The target is a BEN domain-containing protein from Ixodes.

Target sequence: MTHLLKLPSDQRFTKDLMRCIWSIEDLQQRSVTGQASRRLAKLGAVAKQALTPRKVAAVKNALSYYIQHHPNPQAANLQEDHAVRVRQMNNIMTNFLSDLGRPARRRSAE

Starting nanobody, numbered sequentially along its chain: QVQLVESGGGLVQAGGSLRLSCAASGSTFNILLMGWYRQAPGKQRELVAAILLGEDIIYADSVKGRFTLSRDNAKNTVYLQMNSLKPEDTAVYYCNVMKRGSYWGQGTQVTVSS

The predicted pose of the binder on its target:
Amino acid sequence: MTHLLKLPSDQRFTKDLMRCIWSIEDLQQRSVTGQASRRLAKLGAVAKQALTPRKVAAVKNALSYYIQHHPNPQAANLQEDHAVRVRQMNNIMTNFLSDLGRPARRRSAE
Amino acid sequence: QVQLVESGGGLVQAGGSLRLSCAASGSTFNILLMGWYRQAPGKQRELVAAILLGEDIIYADSVKGRFTLSRDNAKNTVYLQMNSLKPEDTAVYYCNVMKRGSYWGQGTQVTVSS
């Protein structure tokens, strides 16, 4: 049994790659899709500019390749494991951007 | 451990061209990103161009259309062809490889005179 790469490794990979691709200033001022939540829109929040879709697609392709080469050995079905983990990319990115936008506070879970 | 050998910088007039190269050696499997950053005096280091795991290539907006990144997989080498150079491109250019951490070259000066 090879050493298991845990869910935090996908998060760490994605965050590290995002820090390479975008400046911290861009990451603090942008969102993944550019759409405000319905709750925030009702409060008058202005939608942030989206991350560049071509760059987001490049992160997705890189994460997909990373997962393929770092399978979860506890997964019963590797194709399902891959699909579930790739699908989490938007959540990882959204949470990371949210953490960067918070004023002086606890560090993000990584 | 990854070792990086950079070459190709120098002084060139505006409108000219330069080609940078960076060869990686050592433990080169599982490279996540390989490419070029630059730092001008008084500015933060910024991404210029990089090849990501999965082979996508990303460029800074300021260089898109003028710079071309390519890779020779057999030699673990990336090349940055810089055309239509401007004085604003003057900077130290650093080769970067990302694995579990970042490995940096020593930097090569590119100076574009008007």

All structures and changes in binding described here are computed predictions, untested by measurement.

## Step 1: The middle of CDR2

What does Leu53→Thr + Gly54→Asn + Asp56→Ser do to the starting nanobody? Predicted affinity is far lower, and the variant cannot be placed reliably. Originally, Leu53 rests against the target's Phe13, Tyr65 and Tyr66, while Asp56 hydrogen-bonds to its Asn61. Shorter side chains may give up both interactions. The starting sequence remains the working design.

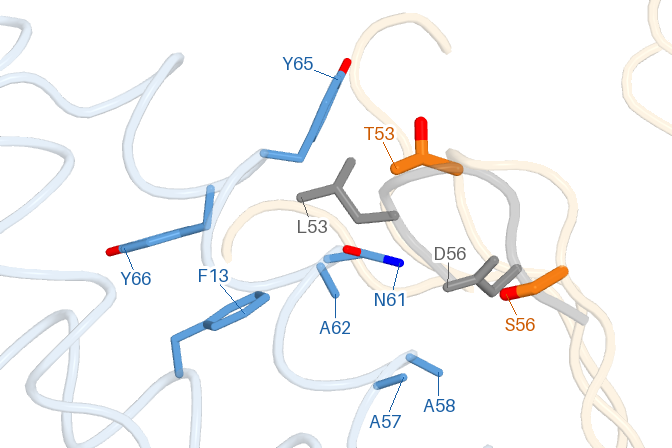
Leu53→Thr and Asp56→Ser near the target's Phe13, Asn61, Tyr65 and Tyr66, with old side chains gray, new ones orange and target residues blue. Throughout, dashed lines are the polar contacts of just the one model drawn; only those that persist from model to model count as bonds in the text.

## Step 2: CDR2 and CDR3

How does Gly54→Ala + Met98→Leu + Lys99→Tyr fare? It ranks lower and is dropped. In the working design, Gly54 grazes the target's Tyr65, Met98 lies against its Asp16 and Cys20, and Lys99 has no stable partner. With no dependable model of the variant, the cause stays open.

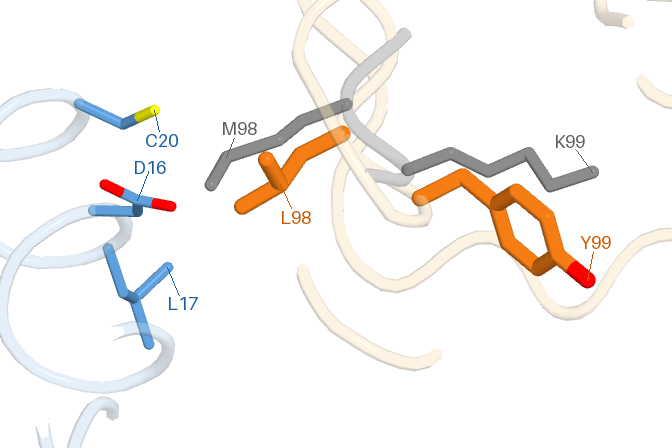
Met98→Leu and Lys99→Tyr with the target's Asp16, Leu17 and Cys20.

## Step 3: Rings at 33 and 98

What comes of Leu33→Phe + Met98→Tyr, in CDR1 and CDR3? Predicted binding is improved, and this becomes the working design. Phe33 covers the target's Leu17 and Cys20, as leucine did. Tyr98 keeps methionine's contacts with Asp16 and Cys20 and adds a hydrogen bond to Asp16. That bond may help, though the mutations are not separated here.

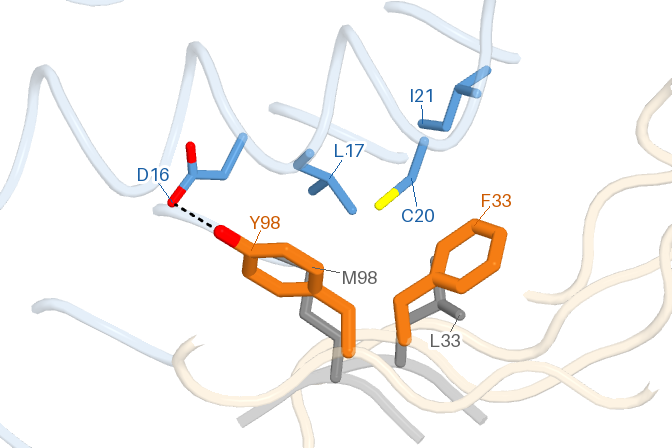
Leu33→Phe and Met98→Tyr beside the target's Asp16, Leu17, Cys20 and Ile21.

## Step 4: CDR1 and CDR2

Where does Asn30→Tyr + Leu52→Met + Tyr59→Glu rank? Far lower, so it is set aside. Tyr30 loses asparagine's faint contact with the target's His70. Met52 retains the target's Leu17 and Ala58 and also reaches Ile21, while Glu59 only brushes its Arg54 and Lys55. These modest changes do not explain so large a fall.

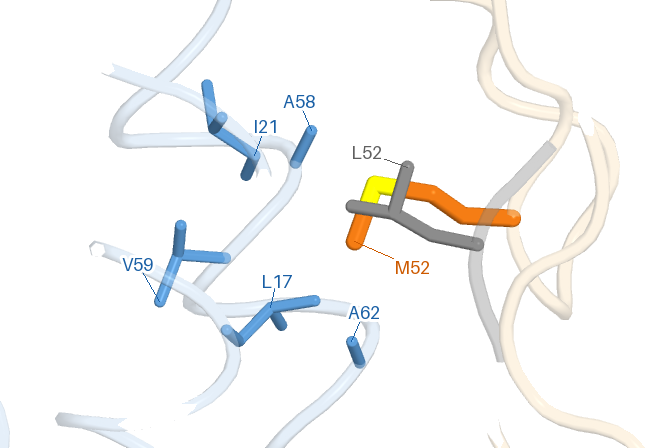
Leu52→Met among the target's Leu17, Ile21, Ala58 and Ala62.

## Step 5: Position 55

Does Glu55→Gly, in CDR2, matter? It is expected to enhance affinity and joins the working design. Neither residue touches the target consistently, so contacts offer no explanation. Glycine allows unusual backbone angles and might let the loop settle more comfortably, or removing the charge might help.

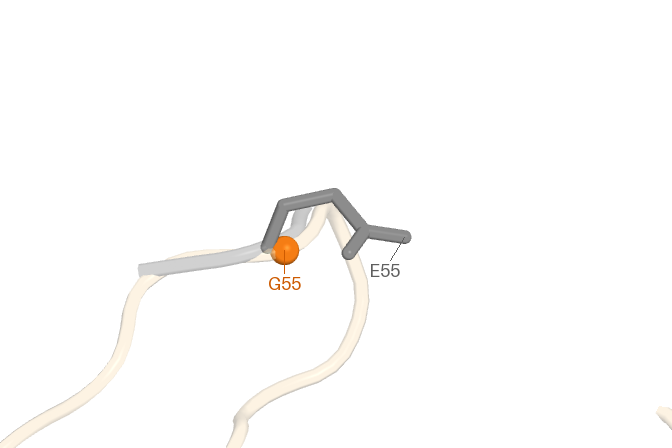
Glu55→Gly, with no target residue close enough to be drawn.

## Step 6: Positions 52 and 54

What follows from Leu52→Met + Gly54→Trp? Predicted binding is sharply reduced, and the pair is dropped. Trp54 lies against the target's Asn61, Ala62 and Tyr65, but the nanobody shifts. Met52 loses the target's Leu17 and only skims its Ala58 and Ala62, while the binder's Leu53 leaves Phe13 and Tyr66. The new bulk seems to displace an existing hydrophobic fit.

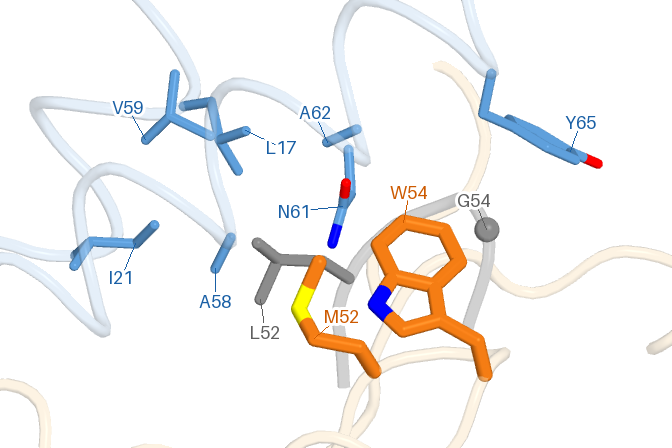
Leu52→Met and Gly54→Trp near the target's Leu17, Ala58, Asn61, Ala62 and Tyr65.

## Step 7: Across the three loops

How does Phe33→Tyr + Gly54→Lys + Tyr98→His compare? It ranks much lower, has no trustworthy binding position and is discarded. A hydroxyl at 33 may sit poorly against the target's Leu17 and Cys20, and histidine may not reproduce tyrosine's bond to Asp16. Lys54 could also contribute.

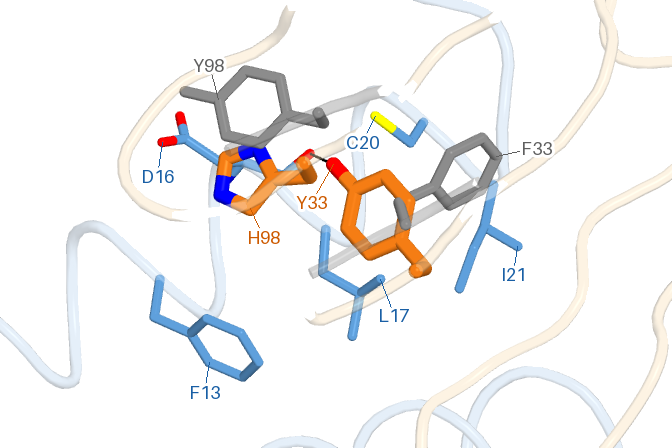
Phe33→Tyr and Tyr98→His with the target's Asp16, Leu17 and Cys20.

## Step 8: Glycine at 33

What is the effect of Phe33→Gly alone? It is predicted to weaken binding greatly, so Phe33 stays. Glycine loses the target's Leu17 and Cys20, and new contacts from the binder's Ile58 to the target's Lys55 and Ala58 do not compensate. Covering this nonpolar patch appears important.

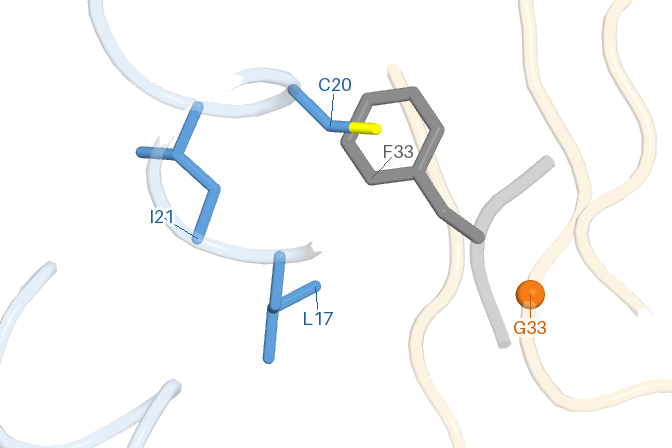
Phe33→Gly opposite the target's Leu17, Cys20 and Ile21.

## Step 9: Positions 54, 56 and 98

What about Gly54→Ile + Asp56→Val + Tyr98→His? Predicted affinity is much lower, and the working design stands. The variant's placement is uncertain, but valine's side chain cannot make the hydrogen bond that Asp56 forms with the target's Asn61. Branched isoleucine might also strain the loop, and His98 remains a suspect.

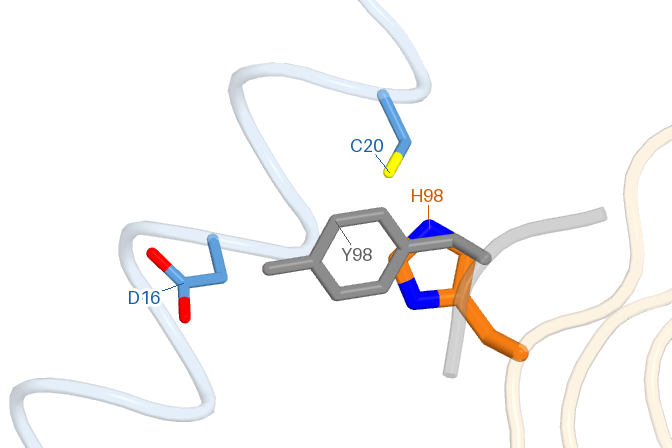
Tyr98→His beside the target's Asp16 and Cys20.

## Step 10: Positions 33, 52 and 98

How does the nanobody respond to Phe33→Met + Leu52→Gln + Tyr98→Asp? It ranks far lower, with no credible complex, and the mutations are dropped. Glutamine puts a polar group where leucine meets the target's Leu17, Ala58 and Ala62. Asp98 would bring a negative charge toward the target's Asp16. Either could plausibly hurt.

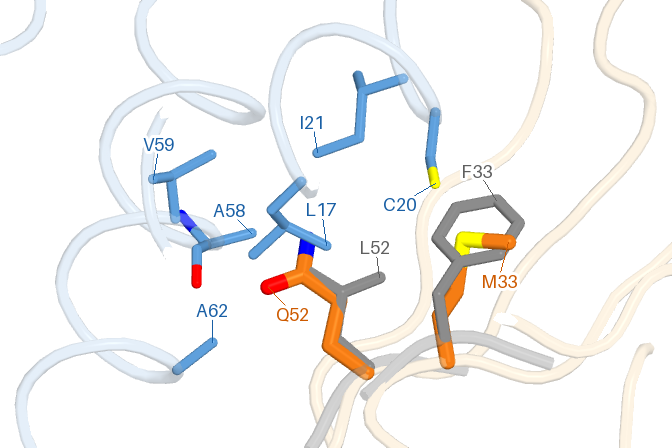
Leu52→Gln and Phe33→Met, laid onto the working design's pose, near the target's Leu17, Cys20, Ala58 and Ala62.

## Step 11: Positions 33, 59 and 100

What does Phe33→Arg + Tyr59→Asp + Arg100→Ser bring? Predicted binding is greatly reduced, and none is kept. No reliable arrangement emerges, though charged arginine seems ill suited to the target's Leu17 and Cys20. Tyr59 only grazes the target's Lys55, and Arg100 bonds to its Arg12 through the backbone, so their roles are less clear.

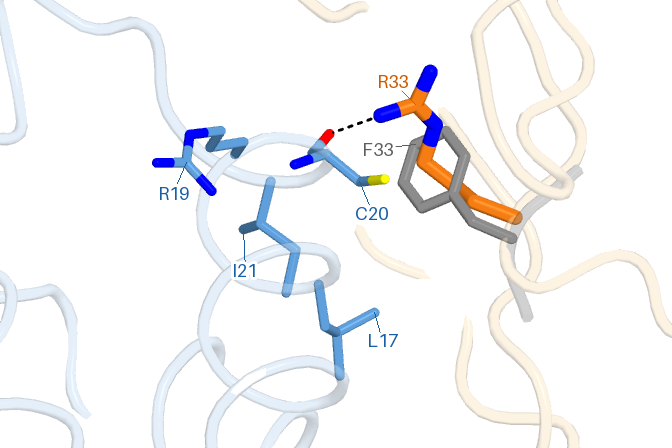
Phe33→Arg near the target's Leu17, Arg19, Cys20 and Ile21.

## Step 12: Tryptophan at 33

How does Phe33→Trp perform? It is expected to reduce affinity and is not adopted. Tryptophan keeps the target's Leu17 and Cys20 and extends to Phe13 and Asp16, but the binder's Tyr98 loses Cys20. The larger ring may crowd its neighbour, so touching more of the target need not help.

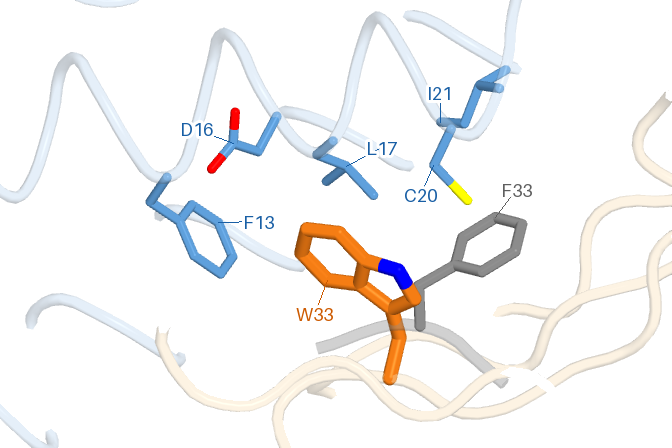
Phe33→Trp against the target's Phe13, Asp16, Leu17 and Cys20.

## Step 13: Positions 32, 52 and 58

What happens with Leu32→Val + Leu52→Lys + Ile58→Arg? Predicted affinity is far lower, the docking is uncertain, and the variant is dropped. The original side chains all meet nonpolar target residues: Leu32 touches Phe13, Leu52 touches Leu17, Ala58 and Ala62, and Ile58 touches Ile21. Burying positive charges there is probably costly, especially near the target's Lys55.

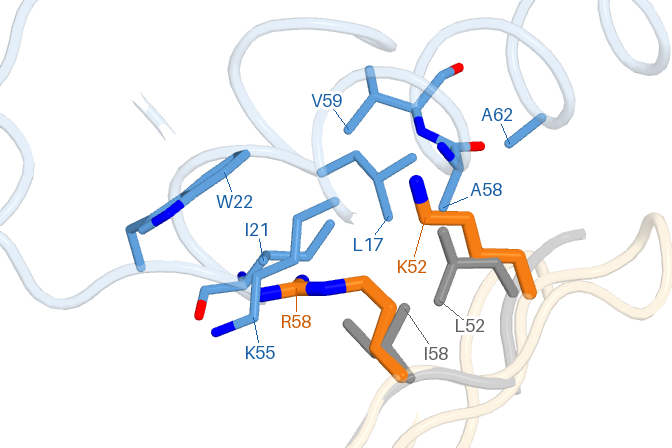
Leu52→Lys and Ile58→Arg, laid onto the working design's pose, near the target's Leu17, Ile21, Lys55 and Ala58.

## Step 14: Leucine at 33

What does the reversal Phe33→Leu do? Predicted binding is essentially unchanged, and Phe33 is retained. Both residues cover the target's Leu17 and Cys20, so a suitably sized hydrophobic group seems to matter more than an aromatic ring. This also suggests that the gain in step 3 came mainly from Tyr98.

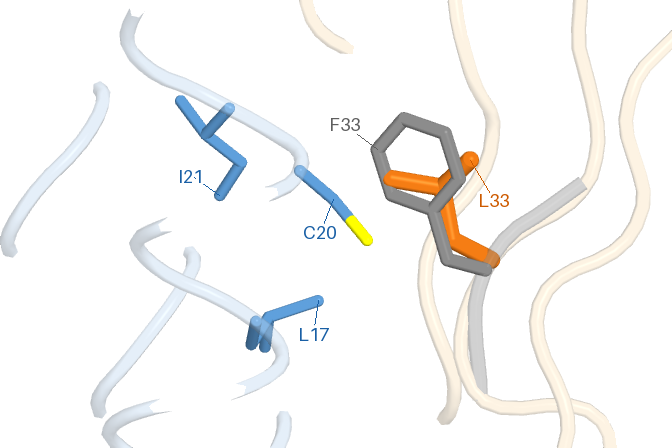
Phe33→Leu beside the target's Leu17, Cys20 and Ile21.

## Step 15: Positions 32, 54 and 100

Where does Leu32→Phe + Gly54→Lys + Arg100→Tyr land? It ranks lower and is not carried forward. On the target, Phe32 adds Tyr65 and Tyr66 to Phe13, Lys54 meets Asn61 and Tyr65, and Tyr100 trades the backbone bond to Arg12 for contact with Tyr66 and a bond to His70. However, the binder's Leu53 loses Phe13 and Tyr66, as in step 6, which may outweigh these additions.

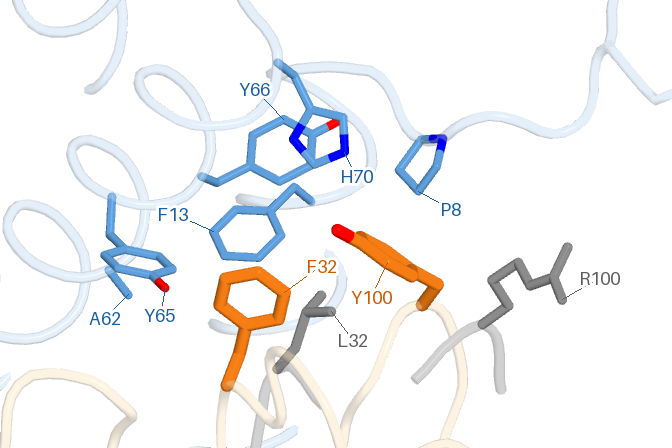
Leu32→Phe and Arg100→Tyr near the target's Phe13, Tyr65, Tyr66 and His70.

## Step 16: Phenylalanine at 52

What does Leu52→Phe do by itself? It is predicted to weaken binding severely, so leucine stays. Leu52 fits between the target's helices, against Leu17, Ala58 and Ala62. The variant cannot be positioned with confidence, suggesting that a rigid ring is too large or the wrong shape for this space.

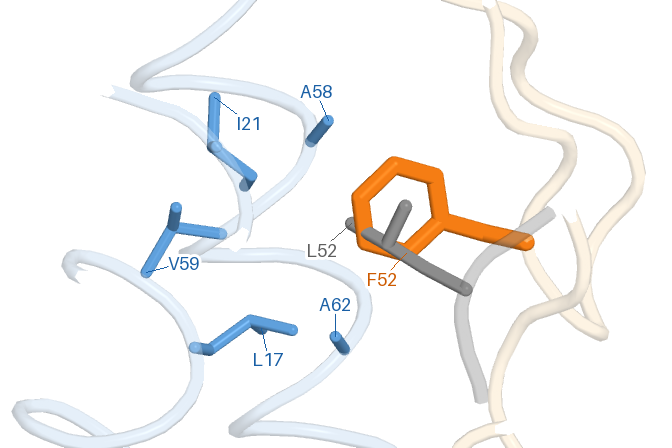
Leu52→Phe among the target's Leu17, Ile21, Ala58 and Ala62.

## Step 17: Positions 53, 54 and 98

How does Leu53→Gly + Gly54→Asp + Tyr98→Phe turn out? It ranks much lower, yields no dependable complex and is discarded. Gly53 has no side chain to offer the target's Phe13, Tyr65 and Tyr66, a likely cost. Phe98 lacks the hydroxyl for bonding to Asp16, but the effects cannot be separated.

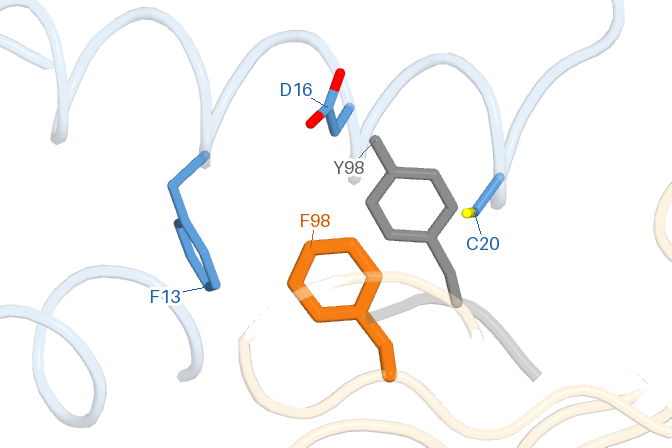
Tyr98→Phe with the target's Phe13, Asp16 and Cys20.

## Step 18: CDR1 and CDR3

What results from Leu32→Ile + Tyr98→Leu + Lys99→Gln? Predicted affinity is higher, and all three enter the working design. Ile32 keeps the target's Phe13, Leu98 stays against Asp16 and Cys20 without the hydrogen bond, and Gln99, like lysine, has no steady partner. The contacts do not explain the gain, but that bond is evidently dispensable here. Leu98 also appeared in step 2, so its surroundings or the accompanying mutations seem to matter.

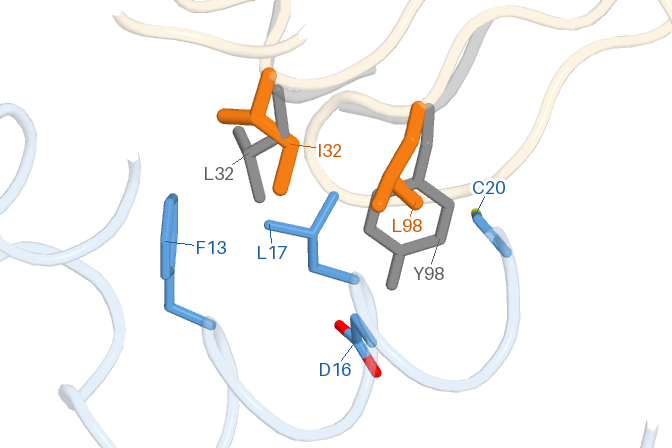
Tyr98→Leu and Leu32→Ile beside the target's Phe13, Asp16, Leu17 and Cys20.

## What this target wants

The best design carries Leu32→Ile + Leu33→Phe + Glu55→Gly + Met98→Leu + Lys99→Gln. It ranks far above the start, and its interface is modelled with confidence.

Final sequence: QVQLVESGGGLVQAGGSLRLSCAASGSTFNIIFMGWYRQAPGKQRELVAAILLGGDIIYADSVKGRFTLSRDNAKNTVYLQMNSLKPEDTAVYYCNVLQRGSYWGQGTQVTVSS

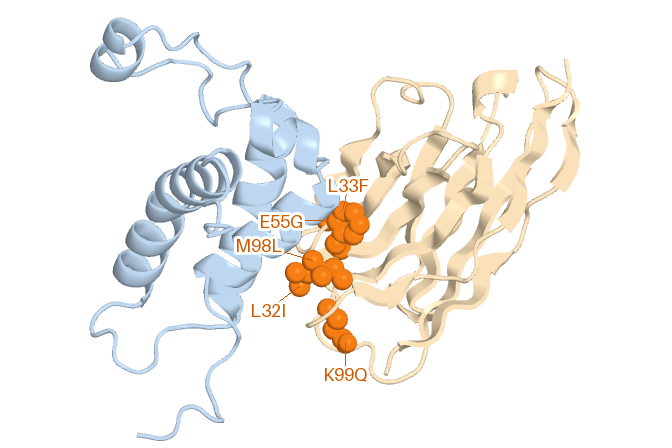
The final complex, with the target pale blue, the binder pale orange and side chains that differ from the start as orange spheres.

The predictions favor closely fitted hydrophobic side chains on the target's helices. Binder position 33 needs leucine or phenylalanine over Leu17 and Cys20, and position 52 suits leucine against Leu17, Ala58 and Ala62. The best design also sets Leu53 against the target's Phe13, Tyr65 and Tyr66, Ile32 against Phe13, Leu98 against Asp16 and Cys20, and Leu47 and Ile58 against Ile21.

Modelled hydrogen bonds surround this core, running from binder to target: Asp56 to Asn61, Gln44 to Glu25, Tyr37 to the Cys20 backbone, and the Arg100 backbone to Arg12. Their individual worth is untested. Glycine is favored at binder position 55 and is the safest choice at 54, where every replacement ranks lower, though always alongside other mutations.

The predictions argue against glycine or tryptophan at 33 and phenylalanine at 52. Less directly, they discourage charged or polar groups in the hydrophobic core, shrinking Leu53, and added bulk that gains new contacts by displacing existing ones.